Designing a minibinder for N-acetylglutamate synthase

The starting design is a helical minibinder of 93 residues, lying across several strands and an adjoining loop of N-acetylglutamate synthase from Bacteroidota. All structures and binding outcomes here are computed predictions, not measurements.

Target sequence: MEPEINYHNKQFRVVFNSSAGEVDAGLVFTYRQNRHILTCSYAGGTILQGFILGKIDPANGNLDFVYQQINSAGVLSSGTCHSVPKVLPSGKLQLYESWKWTFGRSGKGTSILEEI

Starting binder: QNYVAVSDADLNRILREVEPEDQYEEMFLYQVYTLLAEGVSKAQARADLKQVMKNMFADEEEELTEEEFEEIFQEYMKKVNEANAKAKALLAQ

A model of the two together, with the target as the first chain:
Amino acid sequence: MEPEINYHNKQFRVVFNSSAGEVDAGLVFTYRQNRHILTCSYAGGTILQGFILGKIDPANGNLDFVYQQINSAGVLSSGTCHSVPKVLPSGKLQLYESWKWTFGRSGKGTSILEEI
Amino acid sequence: QNYVAVSDADLNRILREVEPEDQYEEMFLYQVYTLLAEGVSKAQARADLKQVMKNMFADEEEELTEEEFEEIFQEYMKKVNEANAKAKALLAQ
């Protein structure tokens, strides 16, 4: 049996981004988990403040979340993301993400996050 | 064939230069390239890609056949090898 993925207090940085979204190289995501609920409060680079609220699939650790943020230019935006975990040989996680803007901005993209 | 490691910034730029078809291909090319550059075998990188794609697209009504996946992987390997050539040229400068 494969171990259940634990997101609580894990930190992630962006290692790949398919487009010039609001997430940049200086941004760190510290995830919090309560049962199957994922939350994250983030800030960094041009993002003054952002929030994630989502759910964790207990069968495979997949994340489905909404995010909302305001940037240094005062632009309020939000979107959705589907995130798939991969456990590296080191035991650390990579997250493969498909995201799209739903408010304030438009477009879609992909990204890869890696646990620090 | 040895796959050379470059910075994340350089690899992201190089992968855009090999003209991936969409944002998903660009992401998957990054995955395959980085595994090969770390010394993971081609067979293992293929298996890892298959699993990530399966998990990413689990909601799809149709699953990829083995033949369809092999065609995709061969297309990806062509672009990964092109990216490696660009990475080698960069490091030789």

Helix 1 of the binder follows the target's R13 to N17. Helix 2 covers a largely hydrophobic patch formed by the target's V15, F16, Y96, T110 and I112, while helix 3 reaches its V84 and K86. Each step alters the best design so far, called the parent.

1. What is the likely effect of D48A? A large loss in predicted binding, so the parent stays. In helix 3, D48 forms a salt bridge with target K86, which the small, uncharged alanine cannot do. The variant has no reliable placement on the target, but losing that charge pair is a plausible cause.

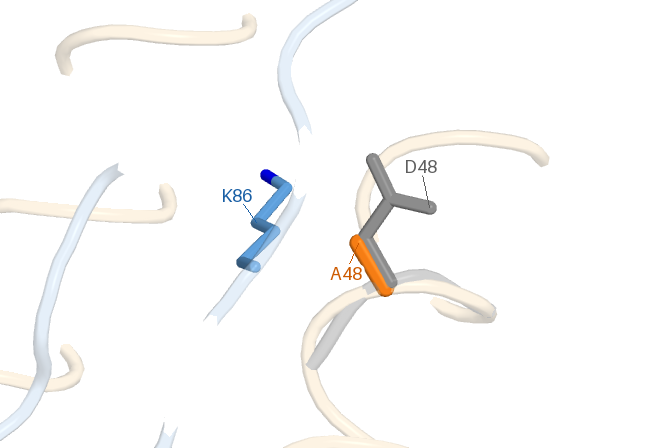
D48A overlaid on the parent's pose near target K86, with the old side chain gray, the new one orange and the target blue. These views use one predicted model apiece and draw its polar contacts as dashes; the text counts only contacts that most of the models share.

2. What do N12D and Y24H do to the interaction? They are predicted to loosen it greatly. The parent's N12 hydrogen-bonds to the target backbone at V15 and N17, and its Y24 to target S98. Aspartate lacks asparagine's donor group and histidine is shorter than tyrosine, so either could be responsible; the variant's pose is too uncertain to tell.

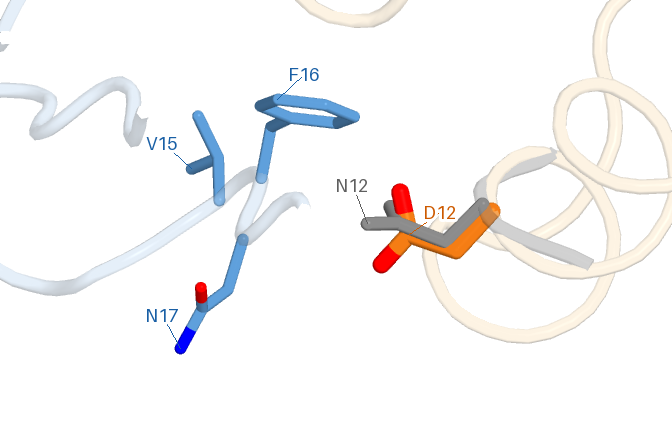
N12D overlaid on the parent's pose, beside target V15, F16 and N17.

3. Does N12F give the target a stronger partner than the parent? No, a far weaker one is predicted, with no dependable pose. Phenylalanine might seem a good neighbor for target F16, but it cannot make asparagine's hydrogen bonds, and its ring may crowd helix 1 against the strand.

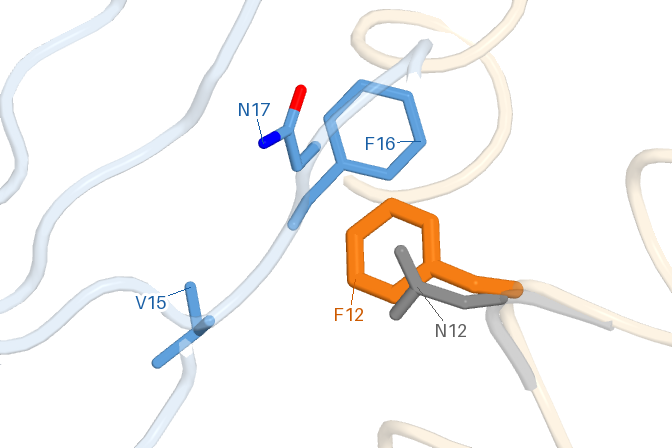
N12F superimposed on the parent's pose, with target V15, F16 and N17.

4. Would Q31M make binding worse or better? Better, by prediction, and this variant becomes the parent. In helix 2, methionine keeps glutamine's contact with target Y96 and also reaches K86, plausibly suiting both the ring and lysine's hydrocarbon stem. Elsewhere, binder L35 and N55 gain contacts, while N12 loses its hydrogen bonds.

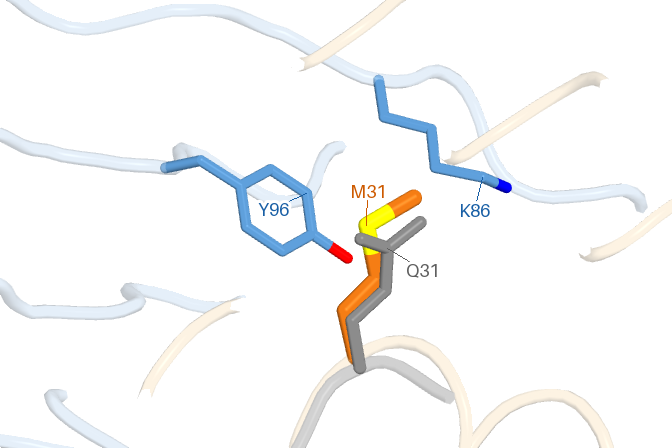
Q31M beside target K86 and Y96.

5. Would Y24L with Y30F be a stronger or a weaker candidate? Weaker, as modelled. On helix 2, L24 still touches target T110 but gives up S98, and F30 keeps its hydrophobic neighbors but loses a hydrogen bond to target V15's backbone. Binder R16 also lets go of target N17. The missing hydroxyls may matter, though neither is tested alone.

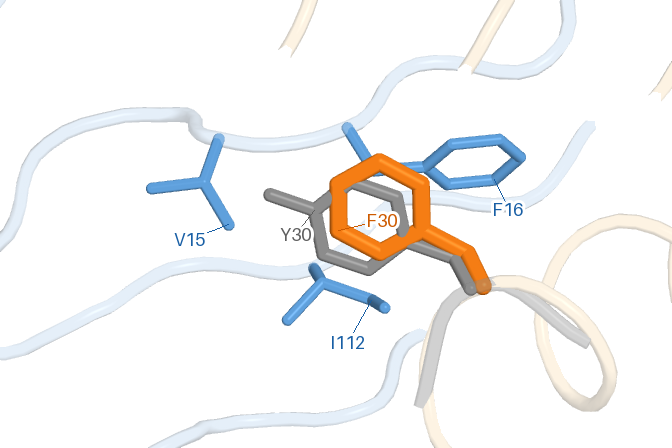
Y30F among target V15, F16 and I112.

6. What should we expect from E26I and M27F? A loss in predicted binding. I26 retains target F16 but no longer reaches S18, while F27 keeps methionine's neighbors and adds target S111. Despite gains elsewhere, binder R16, Q23 and Y24 lose hydrogen bonds, suggesting that these stiffer side chains change how helix 2 sits.

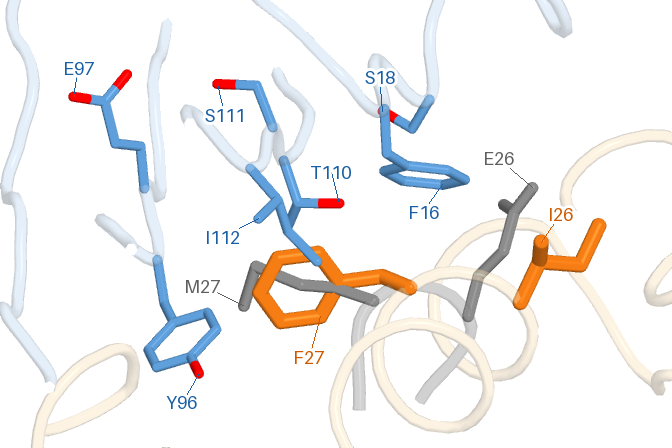
E26I and M27F with target F16, S18, Y96, T110, S111 and I112.

7. How does the interaction respond to E26M and D48E? It is predicted to tighten, and both replacements are carried forward. M26 lies against target F16 and S18 as glutamate did, but puts no charge beside the ring. E48 preserves the salt bridge to target K86, and binder N12 recovers its hydrogen bonds. Either replacement could supply the gain.

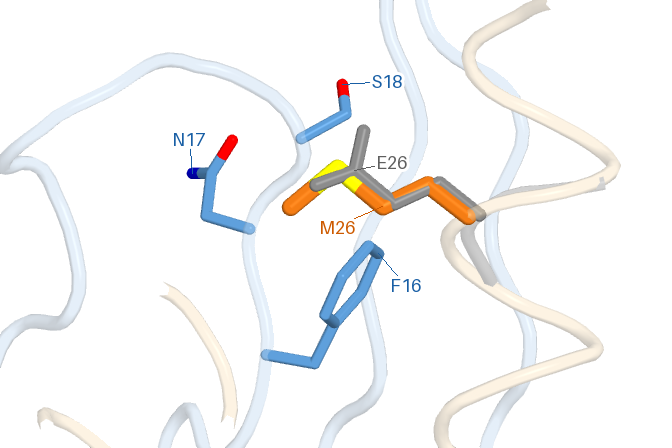
E26M next to target F16, N17 and S18.

8. Does R16M make a stronger partner for the target? No, the prediction is a weaker one. From helix 1, the parent's arginine hydrogen-bonds to the target backbone at N17, S18 and S19 and rests against A20. Methionine has no donors to offer this loop and makes no lasting contact.

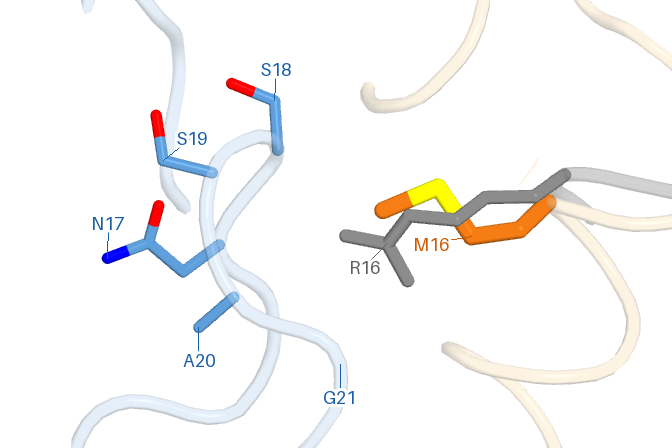
R16M by the target stretch from N17 to G21.

9. Would the binder do worse or better with Q23D and Y24D? Much worse, computationally. D23 keeps its backbone hydrogen bond to target T110, but D24 loses S98 and only grazes T110, and helix 1 sheds some hydrogen bonds too. Trading a broad ring for a short acid probably costs packing, although D23 may share the blame.

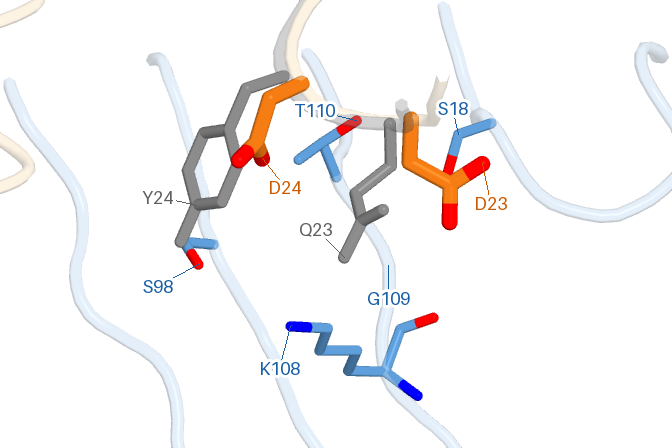
Q23D and Y24D with target S18, S98, G109 and T110.

10. Is the A89E variant a stronger or a weaker candidate? Neither; predicted binding is about the same, and the parent stays. This helix 4 position has no persistent contact with the target as alanine or glutamate, which probably explains why the added charge matters so little.

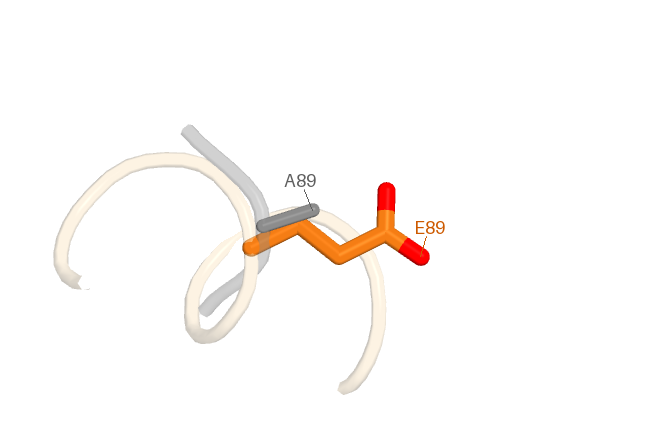
A89E, with no target residue close enough to show.

11. What is likely to follow from E60D and K78A? No real change in predicted binding, so neither is kept. Binder position 60 lies in a loop and position 78 in helix 4, and neither engages the target steadily before or after replacement.

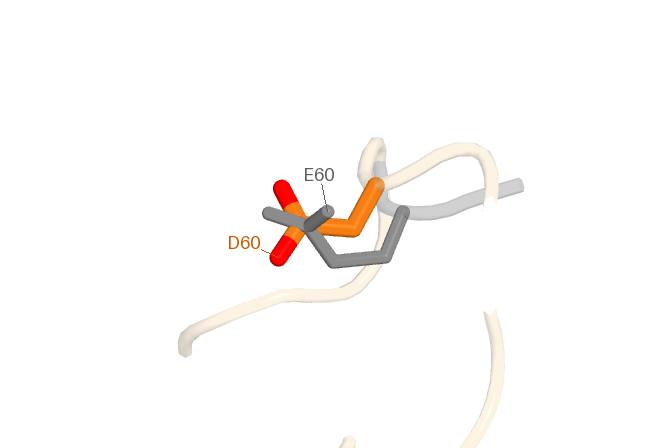
E60D, with no target residue nearby.

12. What happens to the interaction with N12L and M56Y? It loosens sharply in the prediction. On helix 3, Y56 gives up target Y96 but gains hydrogen bonds to the backbone of E97 and S98. On helix 1, L12 offers only packing, and R16 loses its hydrogen bonds as well. Those losses may outweigh the gains, though the tyrosine could itself be harmful.

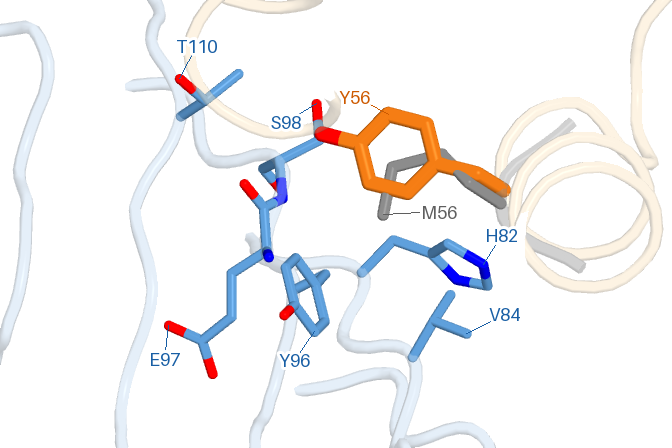
M56Y near target V84, Y96, E97 and S98.

13. Do N12Y and Y30A offer the target a stronger partner? No, a much weaker one is expected, and it cannot be placed with confidence. Tyrosine replaces the compact amide that meets the target backbone, while alanine removes the ring covering target V15, F16 and I112. Either could unseat the binder.

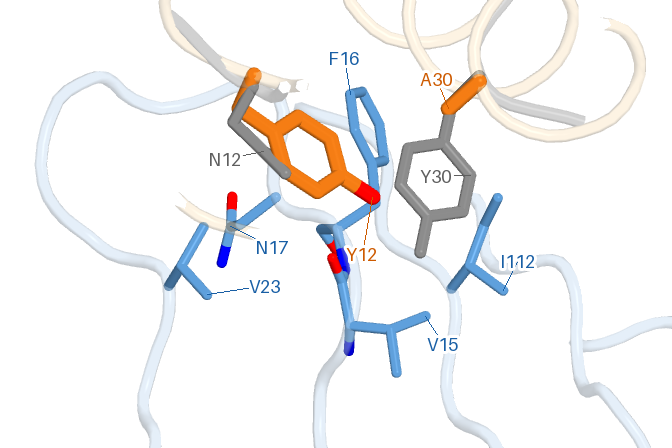
N12Y and Y30A overlaid on the parent's pose, with target V15, F16, N17, V23 and I112.

14. Would Q23L leave binding worse or better? Worse, as computed. Leucine keeps the backbone hydrogen bond to target T110 and the contact with G109, but its packing shifts from T110 to S18 and K108. These polar surroundings may suit glutamine better, though the contacts give no clear explanation.

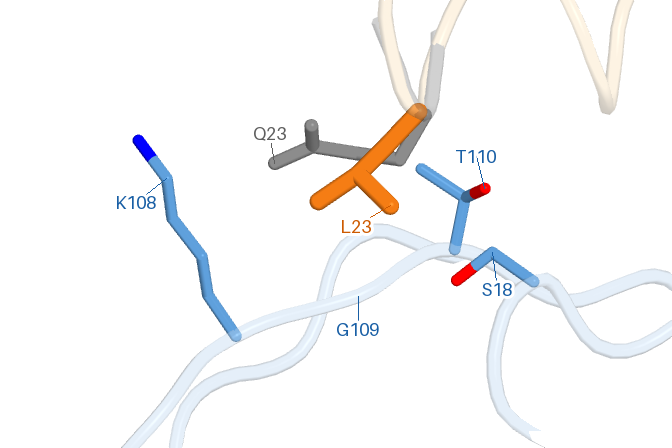
Q23L beside target S18, K108, G109 and T110.

15. Would M31Y yield a stronger or a weaker candidate? A weaker one, by prediction. Tyrosine touches target K86 and Y96 just as methionine does, while binder N55 loses contact with target V84. The rigid ring may nudge helix 3, but the evidence is thin.

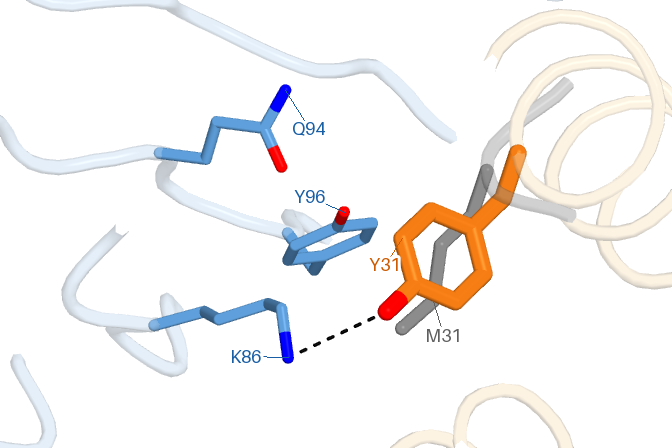
M31Y with target K86, Q94 and Y96.

16. What is the likely effect of E17M with V52E? A gain in predicted binding, and both are kept. Binder position 17 makes no sustained target contact either way. In helix 3, position 52 switches from target Y96 to K86, which binder M31 now leaves. Another acid near that lysine may help, but E52 shows no salt bridge, and an indirect contribution from M17 cannot be excluded.

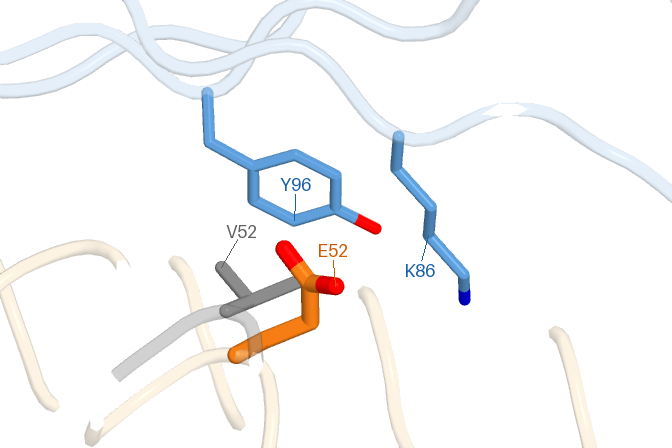
V52E near target K86 and Y96.

The best design overall carries E17M, E26M, Q31M, D48E and V52E. It is predicted to bind far better than the start, with a confidently modelled interface.

Final binder: QNYVAVSDADLNRILRMVEPEDQYEMMFLYMVYTLLAEGVSKAQARAELKQEMKNMFADEEEELTEEEFEEIFQEYMKKVNEANAKAKALLAQ

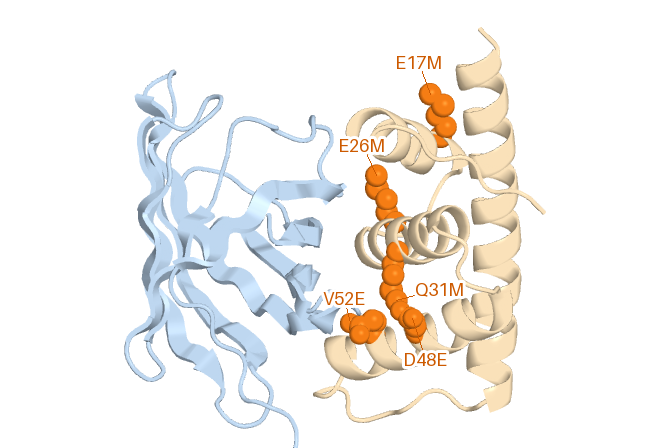
The final complex, with the target pale blue, the binder pale orange and side chains that differ from the start as orange spheres.

What, then, does this target want? Along its backbone from V15 to S19, the predictions favor hydrogen-bond donors, namely binder N12 and R16, with D8 pairing with target R13 nearby. Over target F16, Y96 and I112, they favor flexible methionines at binder positions 26, 27 and 31 alongside the ring of Y30. Binder Q23 and Y24 suit the polar rim around target S98 and T110, and binder M56 covers target V84 and Y96. Near target K86, they favor an acid at position 48 and possibly another at 52.

The predictions discourage removing the charge at binder position 48, making 16 or 23 hydrophobic, and putting tyrosine at 31. Every variant that replaces N12 fares far worse. Replacing Y24 or Y30, or placing rings at 27 or 56, also looks unfavorable, though that evidence comes only from paired replacements.